Target, a CHAD domain-containing protein from an unclassified Lebetimonas (possibly a single domain of it): MEFLDNFKSELINTEPENKVSLEKCLQILNETFLDKDDKTLHKIRIEIKKCRYTHPEYEDVLKLIQDNLGKAHDYYNCEKLRKKFNKDTGKVVKKKNKYIKKAEKVREIFVSDIFSV

Starting design, a 75-residue minibinder: NEDEELNEEQKMTAEELREEVRSGPVPAELAREFDRAVDRFEAALERRMENGDIDEDELSEPFEVVIDAAERIQQ

Predicted structure:
Amino acid sequence: MEFLDNFKSELINTEPENKVSLEKCLQILNETFLDKDDKTLHKIRIEIKKCRYTHPEYEDVLKLIQDNLGKAHDYYNCEKLRKKFNKDTGKVVKKKNKYIKKAEKVREIFVSDIFSV
Amino acid sequence: NEDEELNEEQKMTAEELREEVRSGPVPAELAREFDRAVDRFEAALERRMENGDIDEDELSEPFEVVIDAAERIQQ
């Protein structure tokens, strides 16, 4: 039974949309979030969501990163809306950056743990 | 609470702009469209507050509609 389940999983692995290899997940997480623009961070958040689906052994850490990047994205949307009406953005930009930094802190710890043996 | 702080900021941003749209020289059709977009976003926000686990994409999408409506007002 185990061999058939393994072959079935490998054959089903041609459905790429919500599956990401662990190597690709680690490549994404091996880059700092701090020098990325808001559009890139949104794409990274989407990929991290796929990594959670594919690699449930890392769910807790990846969810924490995704939640902080999600808060940053929501403040970015406030920033965009305020800009269209020429409203002050200082507070929401500061909050956005706070959550990017929180996500970065979790990323640094995760990468350090992976490589500390 | 950090979630409450974010939700309050989103709601305050939307309501501040709704008041500006209502008091300004905005065509009635565009003002109604913006009002409906804000209502839809606030309904989604209320569901998040009730259930506590709405997917972030489910809240971001209604807010993008508010942004699009604002853009149509600004031309």

The site was mostly helical. The target's hydrophobic Tyr75, Cys78, Leu81 and Phe85 lay among many lysines and arginines, with the acidic Asp74 nearby. The binder met this surface mainly through helices 1 and 3. All structures and outcomes here were computed, and none came from binding measurements.

## Trial 1: positions 5, 17 and 71

Lysine in place of Glu5, methionine in place of Leu17 and aspartate in place of Glu71 were together predicted to improve binding. On helix 1, Met17 lay against the target's Leu81, Phe85 and Lys87, as leucine had, while Lys5 gave up a salt bridge to target Lys95. On helix 3, Asp71 preserved the bridge to target Lys84. Binder Glu2 gained a hydrogen bond to target Tyr99, and binder Thr13 reached target Cys78. No single substitution could be credited, and all three entered the running best.

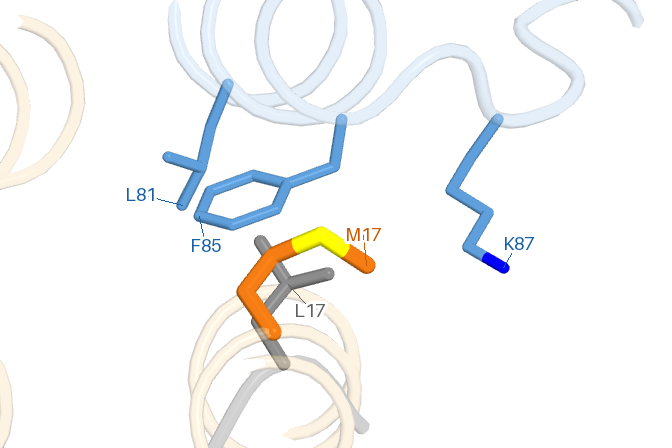
Methionine in place of Leu17 beside Leu81, Phe85 and Lys87, with the old side chain gray, the new one orange and target residues blue. These views use one predicted model apiece and draw its polar contacts as dashes; some don't hold up in repeat predictions, and the text doesn't count them.

## Trial 2: positions 16, 17 and 71

With aspartate in place of Glu16, phenylalanine in place of Met17 and tryptophan in place of Asp71, predicted binding was greatly reduced. The variant could not be placed reliably. Shortening the acid that paired with target Arg82, removing the partner of target Lys84 or adding bulky rings could each have contributed.

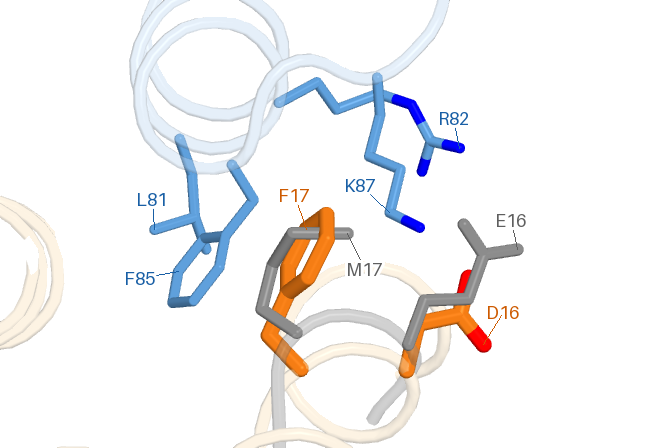
Phenylalanine in place of Met17 and aspartate in place of Glu16, with target Leu81, Arg82, Phe85 and Lys87.

## Trial 3: position 66

Serine in place of Val66, on helix 3, was strongly disfavored by the calculation. Valine had rested against target Leu81, and with serine no dependable binding geometry emerged. A small polar group was probably a poor cover for that hydrophobic side chain.

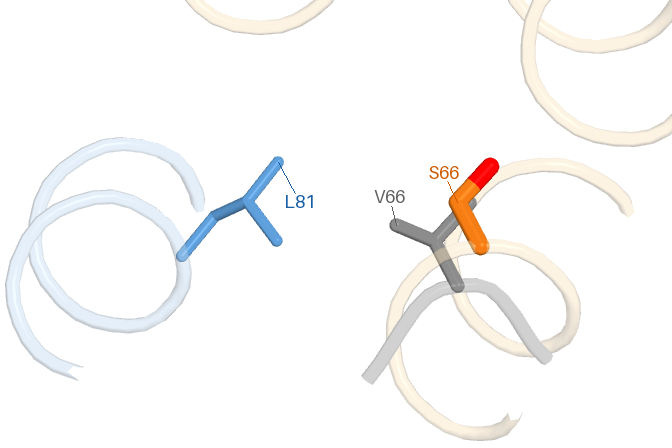
Serine in place of Val66, beside target Leu81.

## Trial 4: position 9

Alanine in place of Glu9, on helix 1, made a poorer predicted binder. Glutamate had stretched along the target's Tyr75 and Val92 and paired with its Arg82 and Lys91. Alanine only grazed target Tyr75 and Cys78, and binder Glu2 and Asp3 also lost salt bridges. Both length and charge seemed useful here.

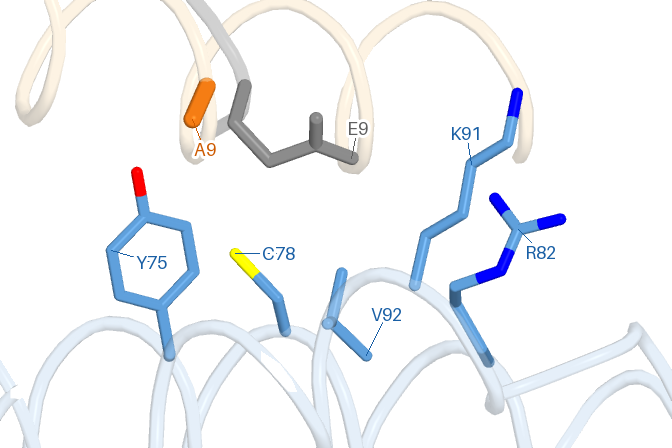
Alanine in place of Glu9, with target Tyr75, Cys78, Arg82, Lys91 and Val92.

## Trial 5: position 2

With glutamine in place of Glu2, at the start of helix 1, the modelled interaction got weaker. Salt bridges to target Lys71 and Lys102 and a hydrogen bond to target Tyr99 gave way to a faint touch on that tyrosine. Since the two side chains are similar in size, the lost charge was the likely cause.

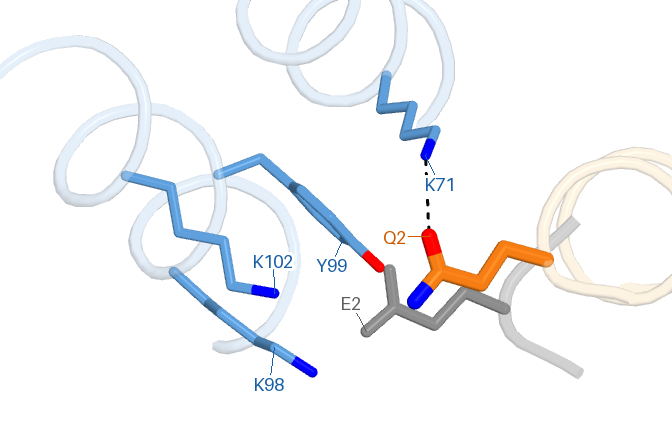
Glutamine in place of Glu2, with target Lys71, Lys98, Tyr99 and Lys102.

## Trial 6: positions 21, 48 and 71

Alanine in place of Val21, tyrosine in place of Arg48 and lysine in place of Asp71 were predicted to impair binding severely. The old residues had met the target's Phe85, Asp74 and Lys84, respectively, but the new arrangement was too uncertain to read. Repulsion between binder Lys71 and target Lys84 was one possible cause.

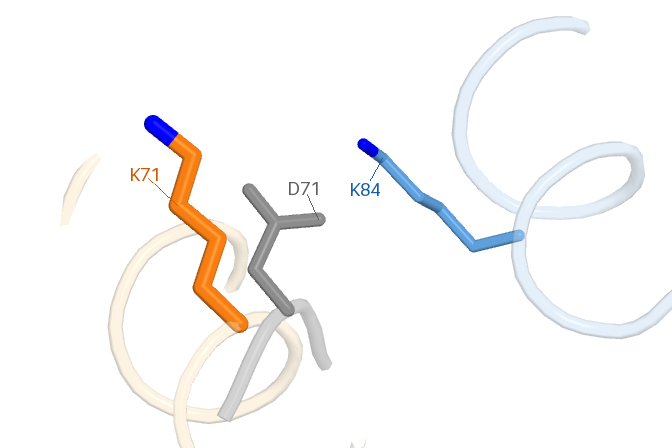
Lysine in place of Asp71 near target Lys84, with the variant overlaid on the earlier design's pose.

## Trial 7: positions 2, 48 and 56

Glutamine in place of Glu2, tyrosine in place of Arg48 and leucine in place of Glu56 left predicted binding essentially unchanged. Gln2 kept only the hydrogen bond to target Tyr99. On helix 2, Tyr48 lost arginine's bridge to target Asp74, and on helix 3, Leu56 met target Lys71 instead of Arg45. Because Gln2 alone had been disfavored, the other substitutions may have compensated. None was carried forward.

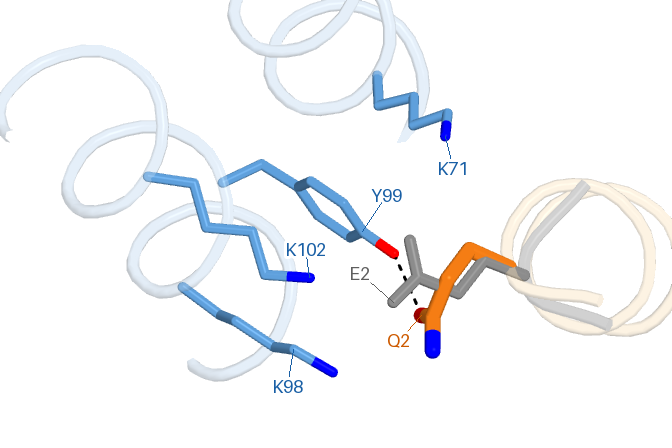
Glutamine in place of Glu2 in this variant, near target Lys71, Lys98, Tyr99 and Lys102.

## Trial 8: positions 2, 9 and 57

Asparagine in place of Glu2, glutamine in place of Glu9 and leucine in place of Asp57 were disfavored by the calculation. Gln9 still leaned on target Tyr75, but each position lost its salt bridges, including those from Asp57 on helix 3 to target Arg45 and Lys49. This suggested that these basic patches preferred acidic partners.

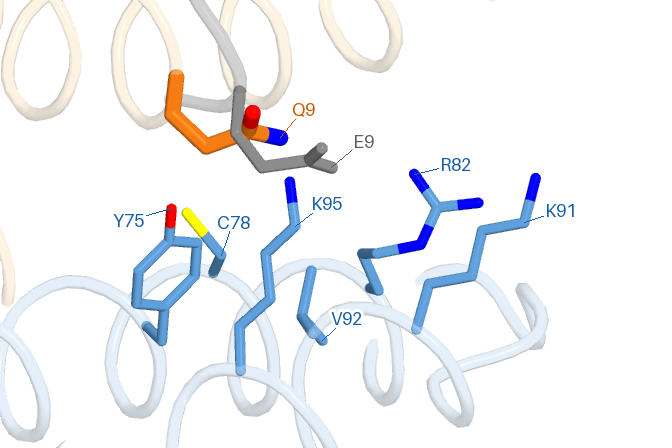
Glutamine in place of Glu9, with target residues including Tyr75, Arg82, Lys91 and Val92.

## Trial 9: positions 17, 34 and 59

Lysine in place of Met17, leucine in place of Phe34 and asparagine in place of Leu59 gave a far poorer predicted binder, with no trustworthy placement. Met17 and Phe34, the latter on helix 2, had both contacted target Phe85, so hydrophobic cover may have been lost. Leu59 had scarcely reached the target and might have supported the binder's fold.

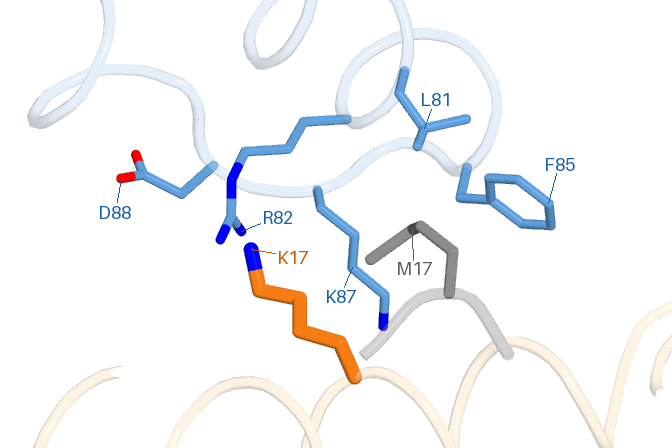
Lysine in place of Met17, superimposed on the earlier design's pose, near target Leu81, Phe85 and Lys87.

## Trial 10: position 66

Proline in place of Val66 sharply reduced predicted binding. Proline only brushed target Leu81, and binder Ile67 lost contact with target Lys84. Lacking a backbone amide hydrogen, proline may also have strained helix 3. As with serine, the result pointed to a need for close hydrophobic packing here.

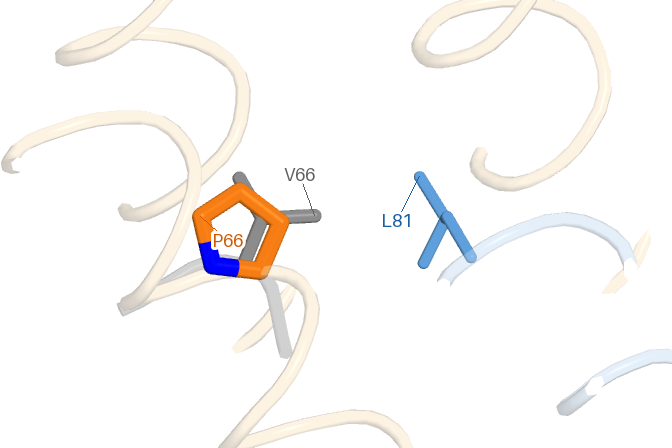
Proline in place of Val66, beside target Leu81.

## Trial 11: position 63

With isoleucine in place of Phe63, on helix 3, the modelled interaction got much weaker. The ring had spanned the target's Asn77 and Leu81, whereas isoleucine reached only Asn77. Binder Glu2, Glu9 and Ile67 lost packing too, so the large ring may have helped seat both helices.

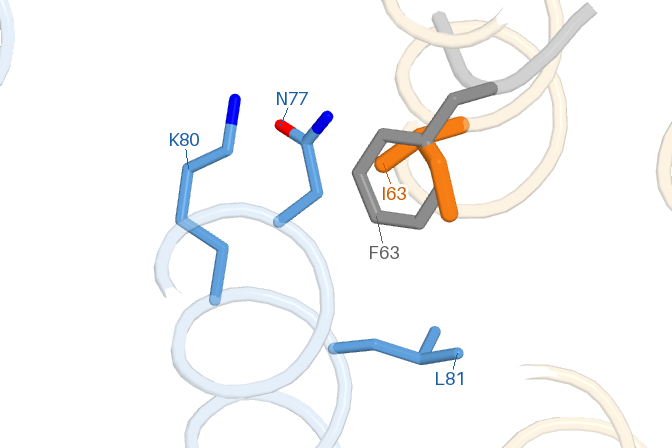
Isoleucine in place of Phe63, with target Asn77, Lys80 and Leu81.

## Trial 12: positions 20, 34 and 71

Leucine in place of Glu20, tyrosine in place of Phe34 and tryptophan in place of Asp71 were heavily disfavored by the calculation. Leu20, on helix 1, and Trp71 still touched target Lys87 and Lys84, respectively, but could not pair with their charges. Tyr34 left target Phe85, and the whole binder shifted. The added hydrophobic bulk apparently did not make up for these losses.

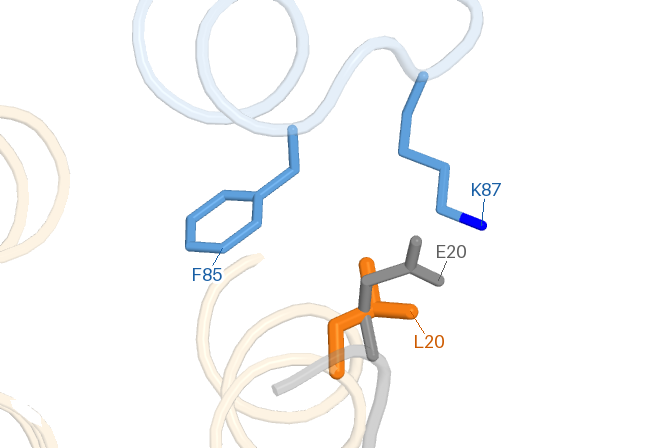
Leucine in place of Glu20, with target Phe85 and Lys87.

## Trial 13: positions 5, 13 and 70

Arginine in place of Lys5, glycine in place of Thr13 and valine in place of Ala70 were predicted to impair binding greatly, leaving the complex's geometry uncertain. Thr13 had nestled among the target's Cys78, Leu81 and Arg82, hydrogen bonding to the last. Glycine could have emptied that space and loosened helix 1, while valine on helix 3 might have crowded target Lys84 and Phe85.

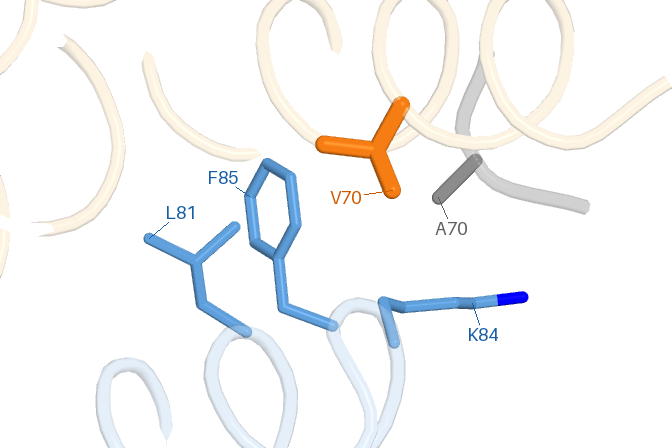
Valine in place of Ala70, with target Leu81, Lys84 and Phe85.

## Trial 14: positions 9, 10 and 63

Valine in place of Glu9, lysine in place of Gln10 and methionine in place of Phe63 produced a much poorer predicted binder. Lys10 added a salt bridge from helix 1 to target Asp74, and Met63 still reached target Asn77 and Leu81. Val9, however, lost the bridges to target Arg82 and Lys91. That loss plausibly contributed, as might the missing ring at binder position 63.

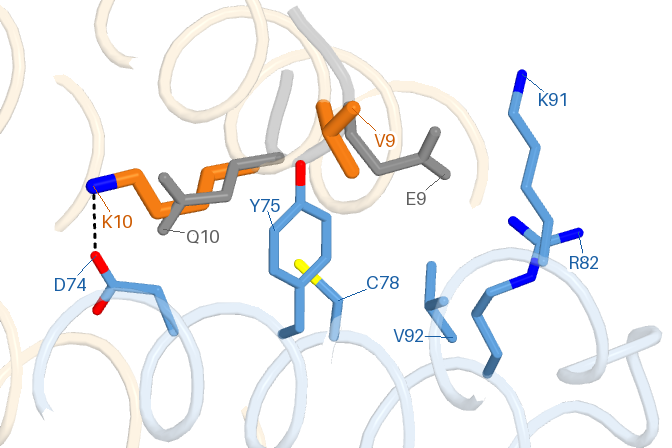
Valine in place of Glu9 and lysine in place of Gln10, near target Asp74, Tyr75, Arg82 and Lys91.

## Trial 15: position 5

Glutamate in place of Lys5, a return to the starting residue, improved predicted binding and joined the running best. Lysine had only skimmed target Tyr75, whereas glutamate restored the salt bridge to target Lys95. The gain in trial 1 therefore probably came from Met17, Asp71 or both, despite the lysine.

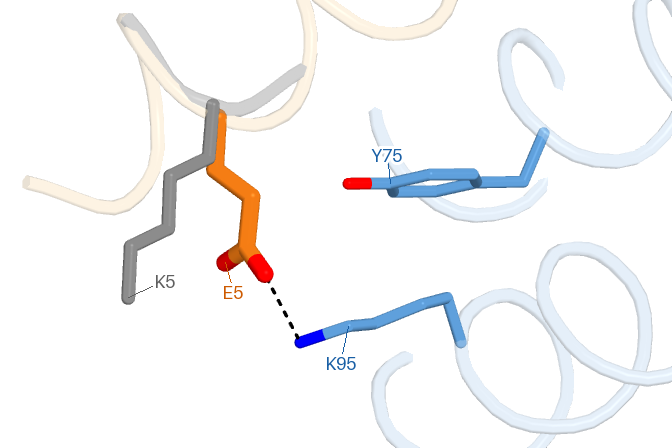
Glutamate in place of Lys5, with target Tyr75 and Lys95.

## Trial 16: positions 56, 60 and 63

With glutamine in place of Glu56, leucine in place of Ser60 and leucine in place of Phe63, all on helix 3, the modelled interaction got weaker. Gln56 traded a salt bridge with target Arg45 for a hydrogen bond to target Asp74, and Leu60 reached target His42. Leu63 lost hold of target Leu81, as isoleucine had, making it a likely but unproven cause.

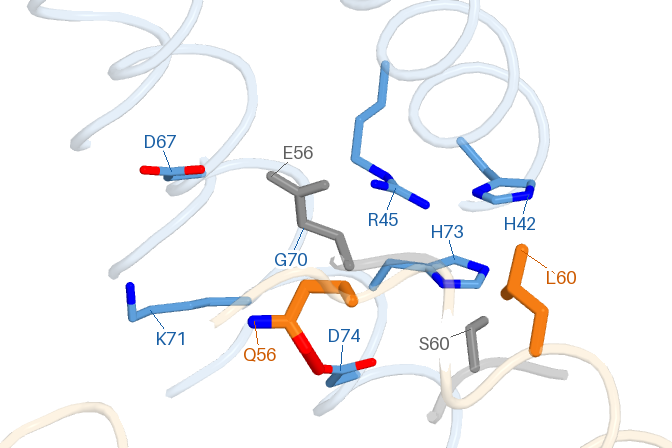
Glutamine in place of Glu56 and leucine in place of Ser60, near target His42, Arg45, Gly70 and Asp74.

## Trial 17: positions 14, 56 and 74

Methionine in place of Ala14, arginine in place of Glu56 and methionine in place of Gln74 were favored by the calculation and kept. On helix 1, Met14 settled against target Leu81, which alanine had hardly reached. Glu56 had paired with target Arg45 but sat near the like-charged target Asp67, whereas Arg56 lay over target Gly70 and paired with target Asp74. On helix 3, Met74 gave up a hydrogen bond to the backbone of target Lys84 but covered both that residue and target Phe85. Fuller packing and better charge matching may both have helped, though their shares were not separable.

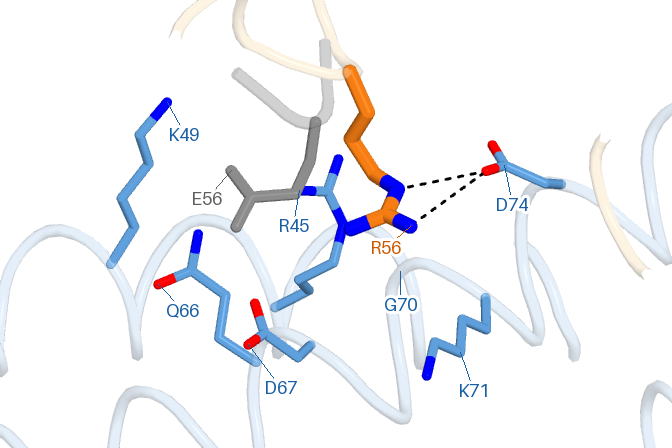
Arginine in place of Glu56, with target residues including Arg45, Asp67, Gly70 and Asp74.

## Final design

The overall best came from trial 17 and was a far better predicted binder than the start. It differed in carrying Met14, Met17, Arg56, Asp71 and Met74.

Final sequence: NEDEELNEEQKMTMEEMREEVRSGPVPAELAREFDRAVDRFEAALERRMENGDIDRDELSEPFEVVIDAADRIMQ

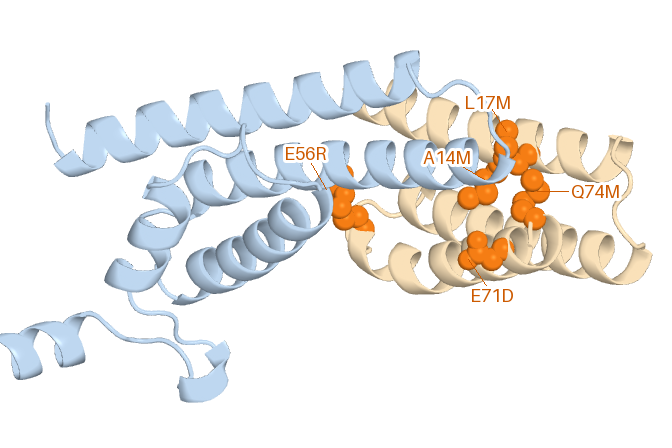
The final complex, with the target pale blue, the binder pale orange and the side chains that differ from the start as orange spheres.

## What this target wants

The predictions favored hydrophobic cover over the target's Leu81 and Phe85. On the binder, single substitutions gave the clearest support for the large ring of Phe63 and the nonpolar Val66. Methionines at 14, 17 and 74, along with Thr13, Val21, Phe34 and the small Ala70, completed that patch, although these were tested only in combinations.

Around the patch, the calculation preferred acids facing the target's basic residues, most clearly glutamates at binder positions 2, 5 and 9. Binder acids at 16, 20, 57 and 71 fitted the same pattern on less direct evidence. Near target Asp74, arginine at binder position 56 belonged to a favored combination.

The predictions argued against neutralizing or reversing the acids early in helix 1, putting serine or proline at position 66, and replacing Phe63 with a shorter branched side chain. Every combination with tryptophan or lysine at binder position 71 was also strongly disfavored.